Replacements in a minibinder against sesame F-box protein PP2-B10

Target, F-box protein PP2-B10 from Sesamum (possibly a single domain): MGKREVKWIFSLDPETGKNCFTLGAAKLVVFLPESWEIKSHPKSRFEEVVVPRDSWGFDIRGRINTRMLSPETLYEAYLVFELADKGTKMEYFALPFFARARVTNFFRGRELDIYRPRRQEKMVRLFQPSSGRDDGWMEIQLGCFYVGYGLRGEVEARLLDINYRMDIVVEGIEFRPIKAKKGTRSNFWISST

Starting minibinder: SNKEDMQELVENGGEQLSDETYQRIVKEVAGVKELPSLDDLTEEELFEVIKRLDREIVKKEEQ

Folding the sequences together gives this model.
Amino acid sequence: MGKREVKWIFSLDPETGKNCFTLGAAKLVVFLPESWEIKSHPKSRFEEVVVPRDSWGFDIRGRINTRMLSPETLYEAYLVFELADKGTKMEYFALPFFARARVTNFFRGRELDIYRPRRQEKMVRLFQPSSGRDDGWMEIQLGCFYVGYGLRGEVEARLLDINYRMDIVVEGIEFRPIKAKKGTRSNFWISST
Amino acid sequence: SNKEDMQELVENGGEQLSDETYQRIVKEVAGVKELPSLDDLTEEELFEVIKRLDREIVKKEEQ
């Protein structure tokens, strides 16, 4: 009994109507492919998941063309994962991973992307109170990026582990629109006398 | 956090435009006469700044 042959998922966010896109693990780019095991998983939306091999770090990347996403929209990229072994020492997961999500835009074949982060990577930790999902998987944000108007581009979201941890199962990378919070600056509210 | 990421996007976009254009956009979105700190903007305001900066950069490249 095989899994569905789904390798990516497209949907619309019901609140905004903006595109949501998820890459399954089989569509991810891995550095040093011999450092990964590809397995089926009963809870995954996709046929295959990936697990890093023992004793080696990993560098995993998801890439999509921005035409799959909505223009003039802020996005977040999320790694969707599960802990592989509940007996694993929790102190290994207290150390940070390095993450990045960025877009490169092109205009008339020339790179126009100027929204490069000043920090090339951000530190993230997999054990956080807000990591749980309703479907039983966990997620952590890899980064935020902006899809502009009228441009062609590529998004790359990346997770790097240099601490040789082997205790996660990667389902995929999910790209979701964010809604900017409305608010009144405190200066206005101070004057409400 | 999303707000820090949005601030970085604003800073990077602003570097591609003249100081005059950048400051005008930020002041217009914030509704103030003096350039505010980005920390004082809401996420909605930061998003609007990002959108306007992007449109100006694209416009500049089309000319």

The site combined target strand residues, including Glu72, Leu74, Glu76, Phe107, Leu112 and Tyr146, with loops around Tyr115, Leu151 and Ile178 to Arg185. The binder met it mainly through helices 1 and 3 and the loop before helix 3. Residues numbered up to 63 below are the binder's, and higher numbers are the target's. All structures and binding effects were computed, with no experimental measurements.

Each mutant was built on and compared with the template, the best design up to that point. Replacements came in pairs, so neither partner's effect was isolated.

Leu9Ile + Thr42Phe was predicted to be advantageous and became the template. In helix 1, Leu9 had rested on target Tyr115, whereas Ile9 met Phe145 and Tyr146. In the loop, Thr42 had touched only Gly183, while the phenyl ring also covered Thr184 and Arg185, plausibly burying more surface. The backbone of binder Asp40 gained a hydrogen bond to Arg185.

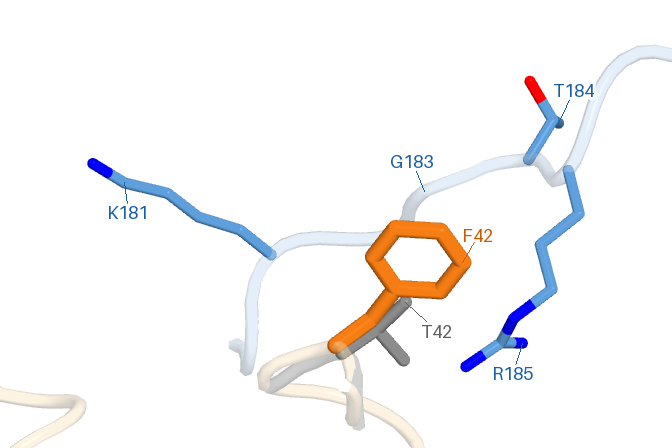
Thr42Phe beside target Gly183, Thr184 and Arg185, with the old side chain gray, the new one orange and target residues blue. The close-ups each come from a single predicted structure, whose polar contacts are dashed; some don't hold up in repeat predictions, and the text doesn't count them.

Leu41Trp + Asp54Val ranked far lower, and no reliable complex was modelled. Loop residue Leu41 had only grazed target Arg185, but Asp54 in helix 3 had packed against Tyr115 and Tyr146 and hydrogen-bonded to Tyr115 and the Tyr149 backbone. Valine's side chain cannot form such bonds, a likely cost, though the bulky tryptophan may also have interfered.

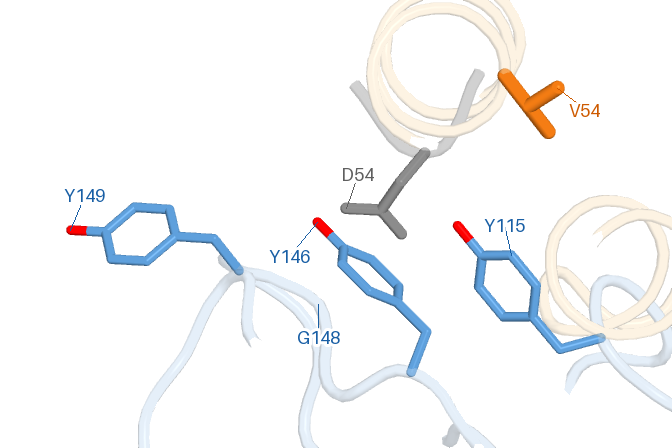
Asp54Val laid onto the template's pose, near target Tyr115, Tyr146 and Tyr149.

With Glu44Asn + Glu45Asp, early in helix 3, computed binding went down. Asn44 preserved the backbone-to-backbone hydrogen bond with target Lys181. Asp45 kept its charge but lost the salt bridge Glu45 had made with Arg185, probably for lack of reach. The Asp40 bond to that arginine also disappeared.

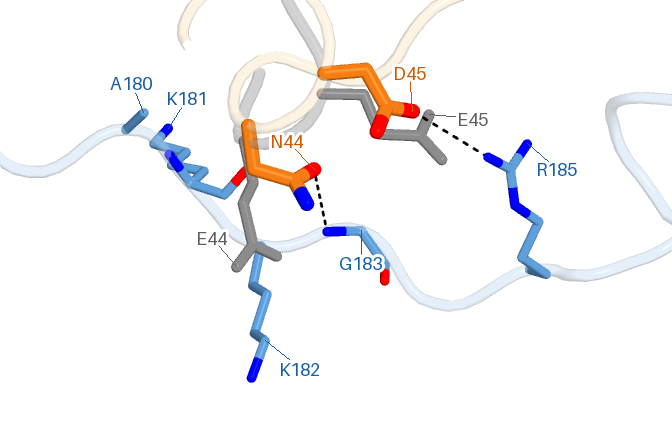
Glu44Asn + Glu45Asp near target Lys181, Lys182 and Arg185.

Glu43Asp + Glu61Leu was predicted to be very damaging. Glu43 had lain against target Ala180 and Lys181, hydrogen-bonding to the latter's backbone, whereas the shorter aspartate only brushed that loop. At the other end of helix 3, Leu61 lost the glutamate's contact with Leu112 and skimmed Arg108. The binder sat differently, perhaps because both ends of the helix had loosened.

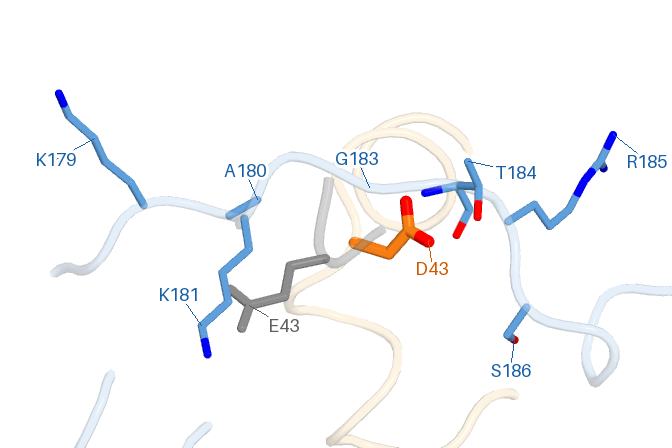
Glu43Asp beside the target loop containing Ala180, Lys181 and Arg185.

For Glu15Arg + Glu61Asp, the predicted effect was strongly negative, with no dependable placement of the binder. Glu15 in helix 1 had formed a salt bridge with target Arg118, which an arginine would be expected to repel. Aspartate also offered less carbon chain than Glu61 had laid against Leu112.

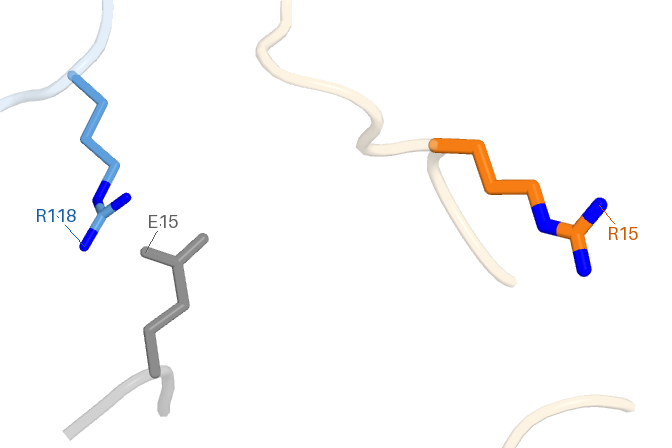
Glu15Arg superimposed on the template's pose, beside target Arg118.

Phe42Val + Ile50Tyr was expected to be a much weaker binder. Valine still touched target Gly183 and Arg185 but not Thr184. Tyr50 in helix 3 met Tyr146, as isoleucine had, but its bulk may have caused the accompanying shift in pose. Binder Asp54 found new backbone partners, while Val58 left Leu151 and Glu61 left Leu112.

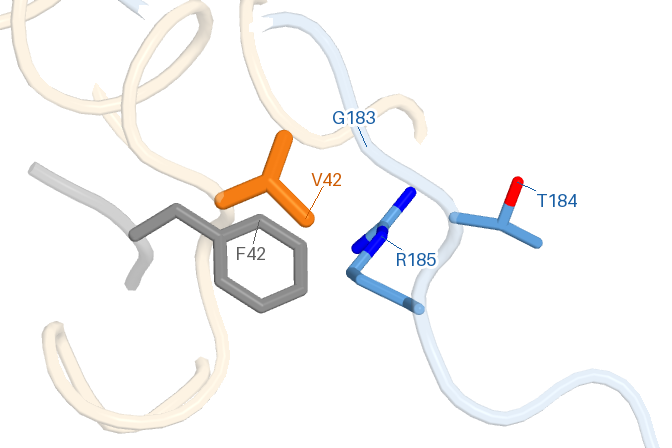
Phe42Val near target Gly183, Thr184 and Arg185, with the template laid onto the new pose.

Glu11Gln + Phe42Asp ranked lower. Gln11 in helix 1 added a hydrogen bond to target Arg119 where glutamate had no lasting partner. Asp42, however, lost all the ring's packing, and neighbouring Asp40 and Glu43 lost their hydrogen bonds to the target loop. Covering Arg185 seemed more useful here than offering it an opposite charge.

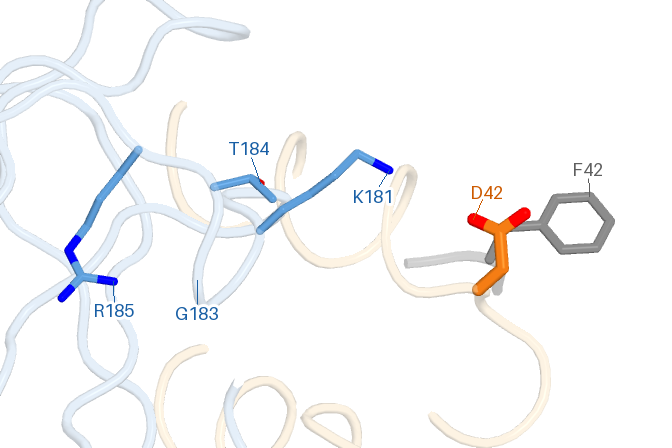
Phe42Asp near target Lys181, Gly183, Thr184 and Arg185.

Computed binding fell with Phe42Thr + Phe47Leu. The restored threonine again reached only target Gly183, and the Asp40 bond to Arg185 vanished. Leu47 in helix 3 kept the phenylalanine's contacts with Tyr146 and Ala180 but missed Leu74. Either loss of packing could have contributed.

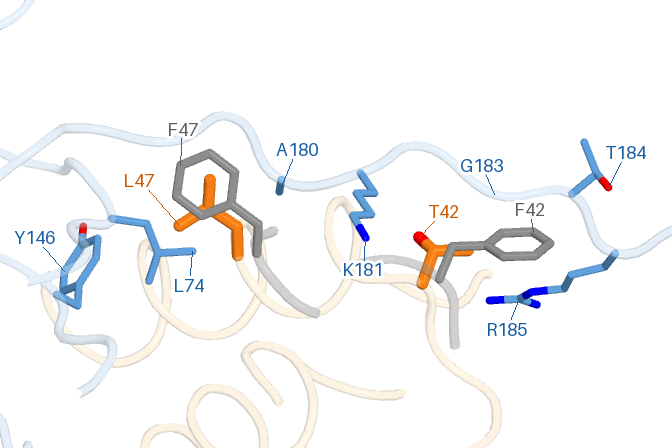
Phe42Thr + Phe47Leu with target Leu74, Tyr146, Ala180 and Gly183 to Arg185.

Met6Glu + Arg55Met was predicted to be severely damaging and gave no trustworthy pose. Met6 in helix 1 had packed against target Leu74, a nonpolar partner poorly suited to a carboxylate. Arg55 in helix 3 had formed a salt bridge with Glu72, which neutral methionine could not replace.

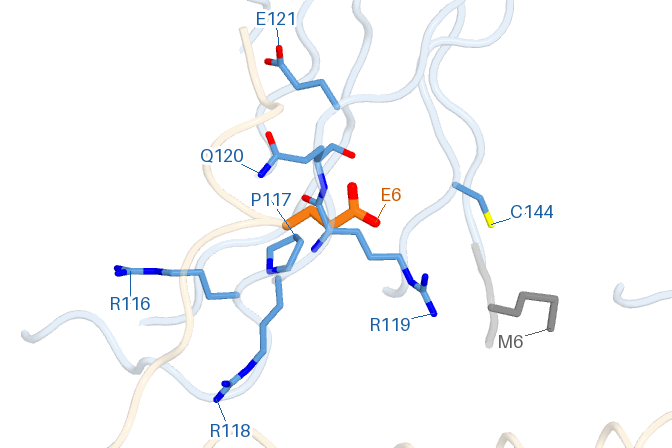
Met6Glu overlaid on the template's pose, with target Arg116 to Glu121 and Cys144.

Glu11Phe + Ile57Trp ranked much lower. Both rings found partners: Phe11 met target Arg118, and Trp57 in helix 3 extended the isoleucine's Ile114 contact to Leu112 and Leu151. But the binder shifted, and its Asn2 lost Glu76, Gln141 and Cys144. The added bulk may have prised the start of helix 1 away.

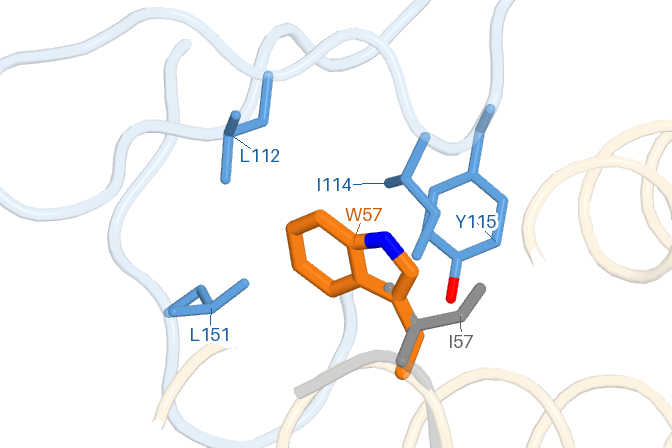
Ile57Trp among target Leu112, Ile114, Tyr115 and Leu151.

Gly14Ala + Glu61Tyr was expected to be a stronger binder and took over as the template. Neither residue at position 14 made a steady target contact, though alanine may have stabilized helix 1. Glu61 had touched only target Leu112, whereas tyrosine also reached Phe107 and Leu151. An aromatic ring plausibly suited this hydrophobic patch better than a charge.

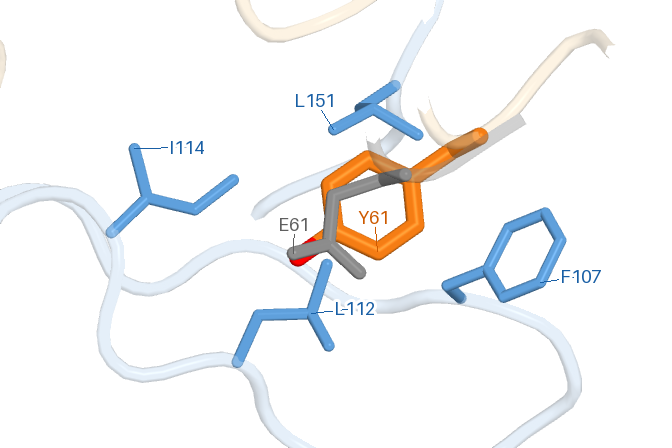
Glu61Tyr beside target Phe107, Leu112, Ile114 and Leu151.

Glu11Arg + Asp40Gly was predicted to be tolerated, ranking about level, so the template stayed. Glu11 had scarcely touched target Arg118, and arginine found no stable partner. Gly40 retained the hydrogen bond to Arg185, which came from the backbone and needed no side chain.

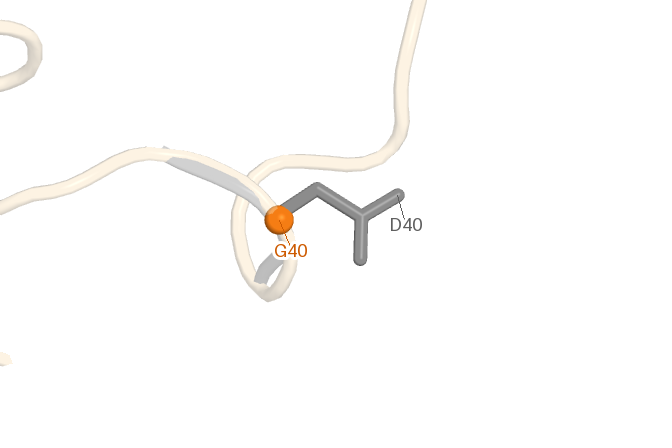
Asp40Gly, with no target residue near enough to be drawn.

Ile50Leu + Arg55Ile sent computed binding sharply down, leaving the binder's position uncertain. Ile50 had packed on target Tyr146, and leucine's different branching may have fitted less well. Isoleucine at 55 could not pair with Glu72, so the loss of that salt bridge was again a suspect.

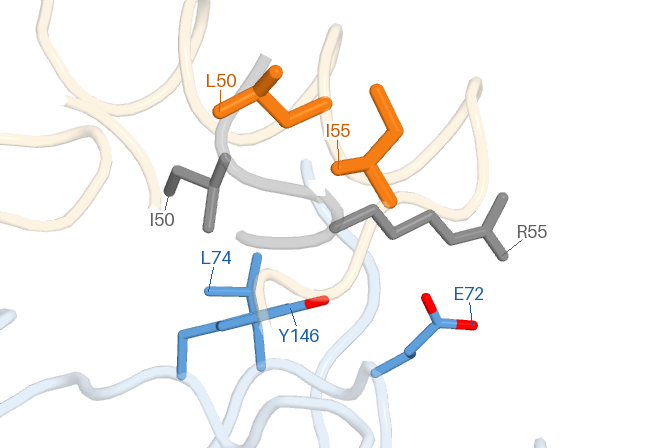
Ile50Leu + Arg55Ile placed on the template's pose, near target Glu72, Leu74 and Tyr146.

The predicted effect of Asn2His + Phe47Leu was positive, and this mutant became the template. His2 kept the asparagine's hydrogen bond to target Glu76 and traded the one to Gln141 for packing on Ile178. Leu47 held Tyr146 and Ala180 but gave up Glu72 and Leu74. With contacts also lost along helix 1, the gain was not readily explained. Leucine's presence here did suggest that the earlier Phe42Thr + Phe47Leu setback owed more to position 42.

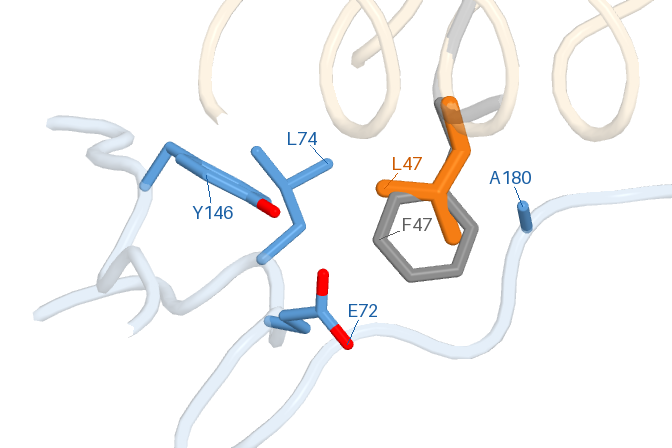
Phe47Leu with target Glu72, Leu74, Tyr146 and Ala180.

Gly13Trp + Tyr61Trp ranked far below the template. Gly13 had lain just within reach of target Ile114 and Tyr115. Trp13 pressed on Tyr115 and Tyr146, apparently displacing binder Ile9 from both and Asn12 from Tyr115. Trp61 kept Leu112 but exchanged Phe107 for Ile114.

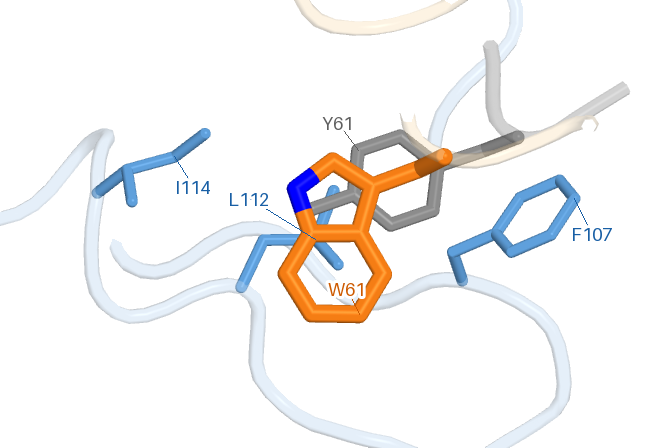
Tyr61Trp near target Phe107, Leu112 and Ile114.

His2Val + Asp5Phe was expected to be a weaker binder. Val2 still packed on target Ile178 but could not hydrogen-bond to Glu76. Phe5 removed a negative charge from beside Glu76 and added Leu74 and Phe145 to its Cys144 contact, while binder Ile9 lost Tyr146. Those losses may have outweighed the new packing.

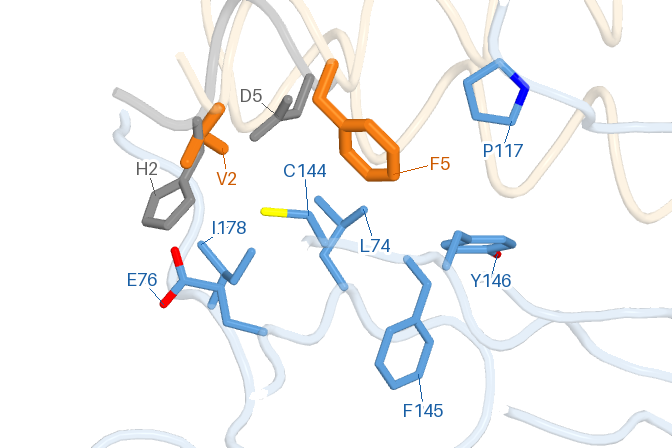
His2Val + Asp5Phe with target Leu74, Glu76, Cys144, Phe145 and Ile178.

The best design overall carried Asn2His + Leu9Ile + Gly14Ala + Thr42Phe + Phe47Leu + Glu61Tyr. It ranked far above the start, with a confidently predicted interface.

Final minibinder: SHKEDMQEIVENGAEQLSDETYQRIVKEVAGVKELPSLDDLFEEELLEVIKRLDREIVKKYEQ

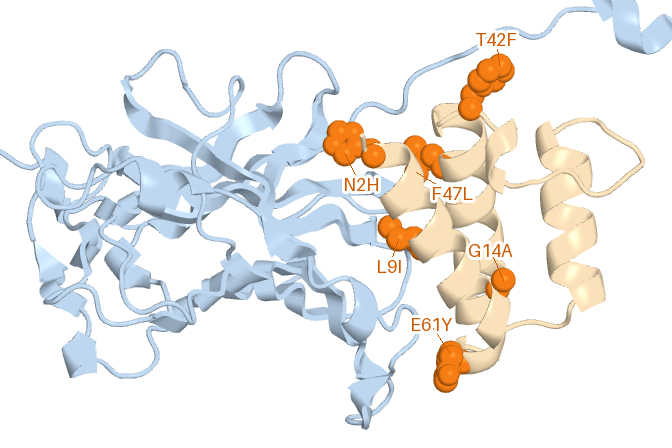
The final complex, with the target pale blue, the binder pale orange and side chains that differ from the start as orange spheres.

The predictions favored aromatic rings at two binder positions: phenylalanine at 42, over target Gly183 to Arg185, and tyrosine at 61, against Phe107 and Leu112. Between them, they favored moderately sized nonpolar residues, with Met6 on Leu74, Ile9, Leu47 and Ile50 around Tyr146, and Ile57 on Ile114. The preferred polar groups were a hydrogen-bonding side chain at 2 for Glu76, full-length glutamates at 43 and 45 for the Lys181 backbone and Arg185, Asp54 for Tyr115 and the Tyr149 backbone, and Arg55 for Glu72. Positions 11 and 40 appeared permissive.

Allowing for the paired replacements, the predictions argued against shrinking residue 42, removing or shortening the polar anchors, placing a positive charge opposite Arg118, and adding large rings at 13, 50 or 57, where new contacts came with losses elsewhere.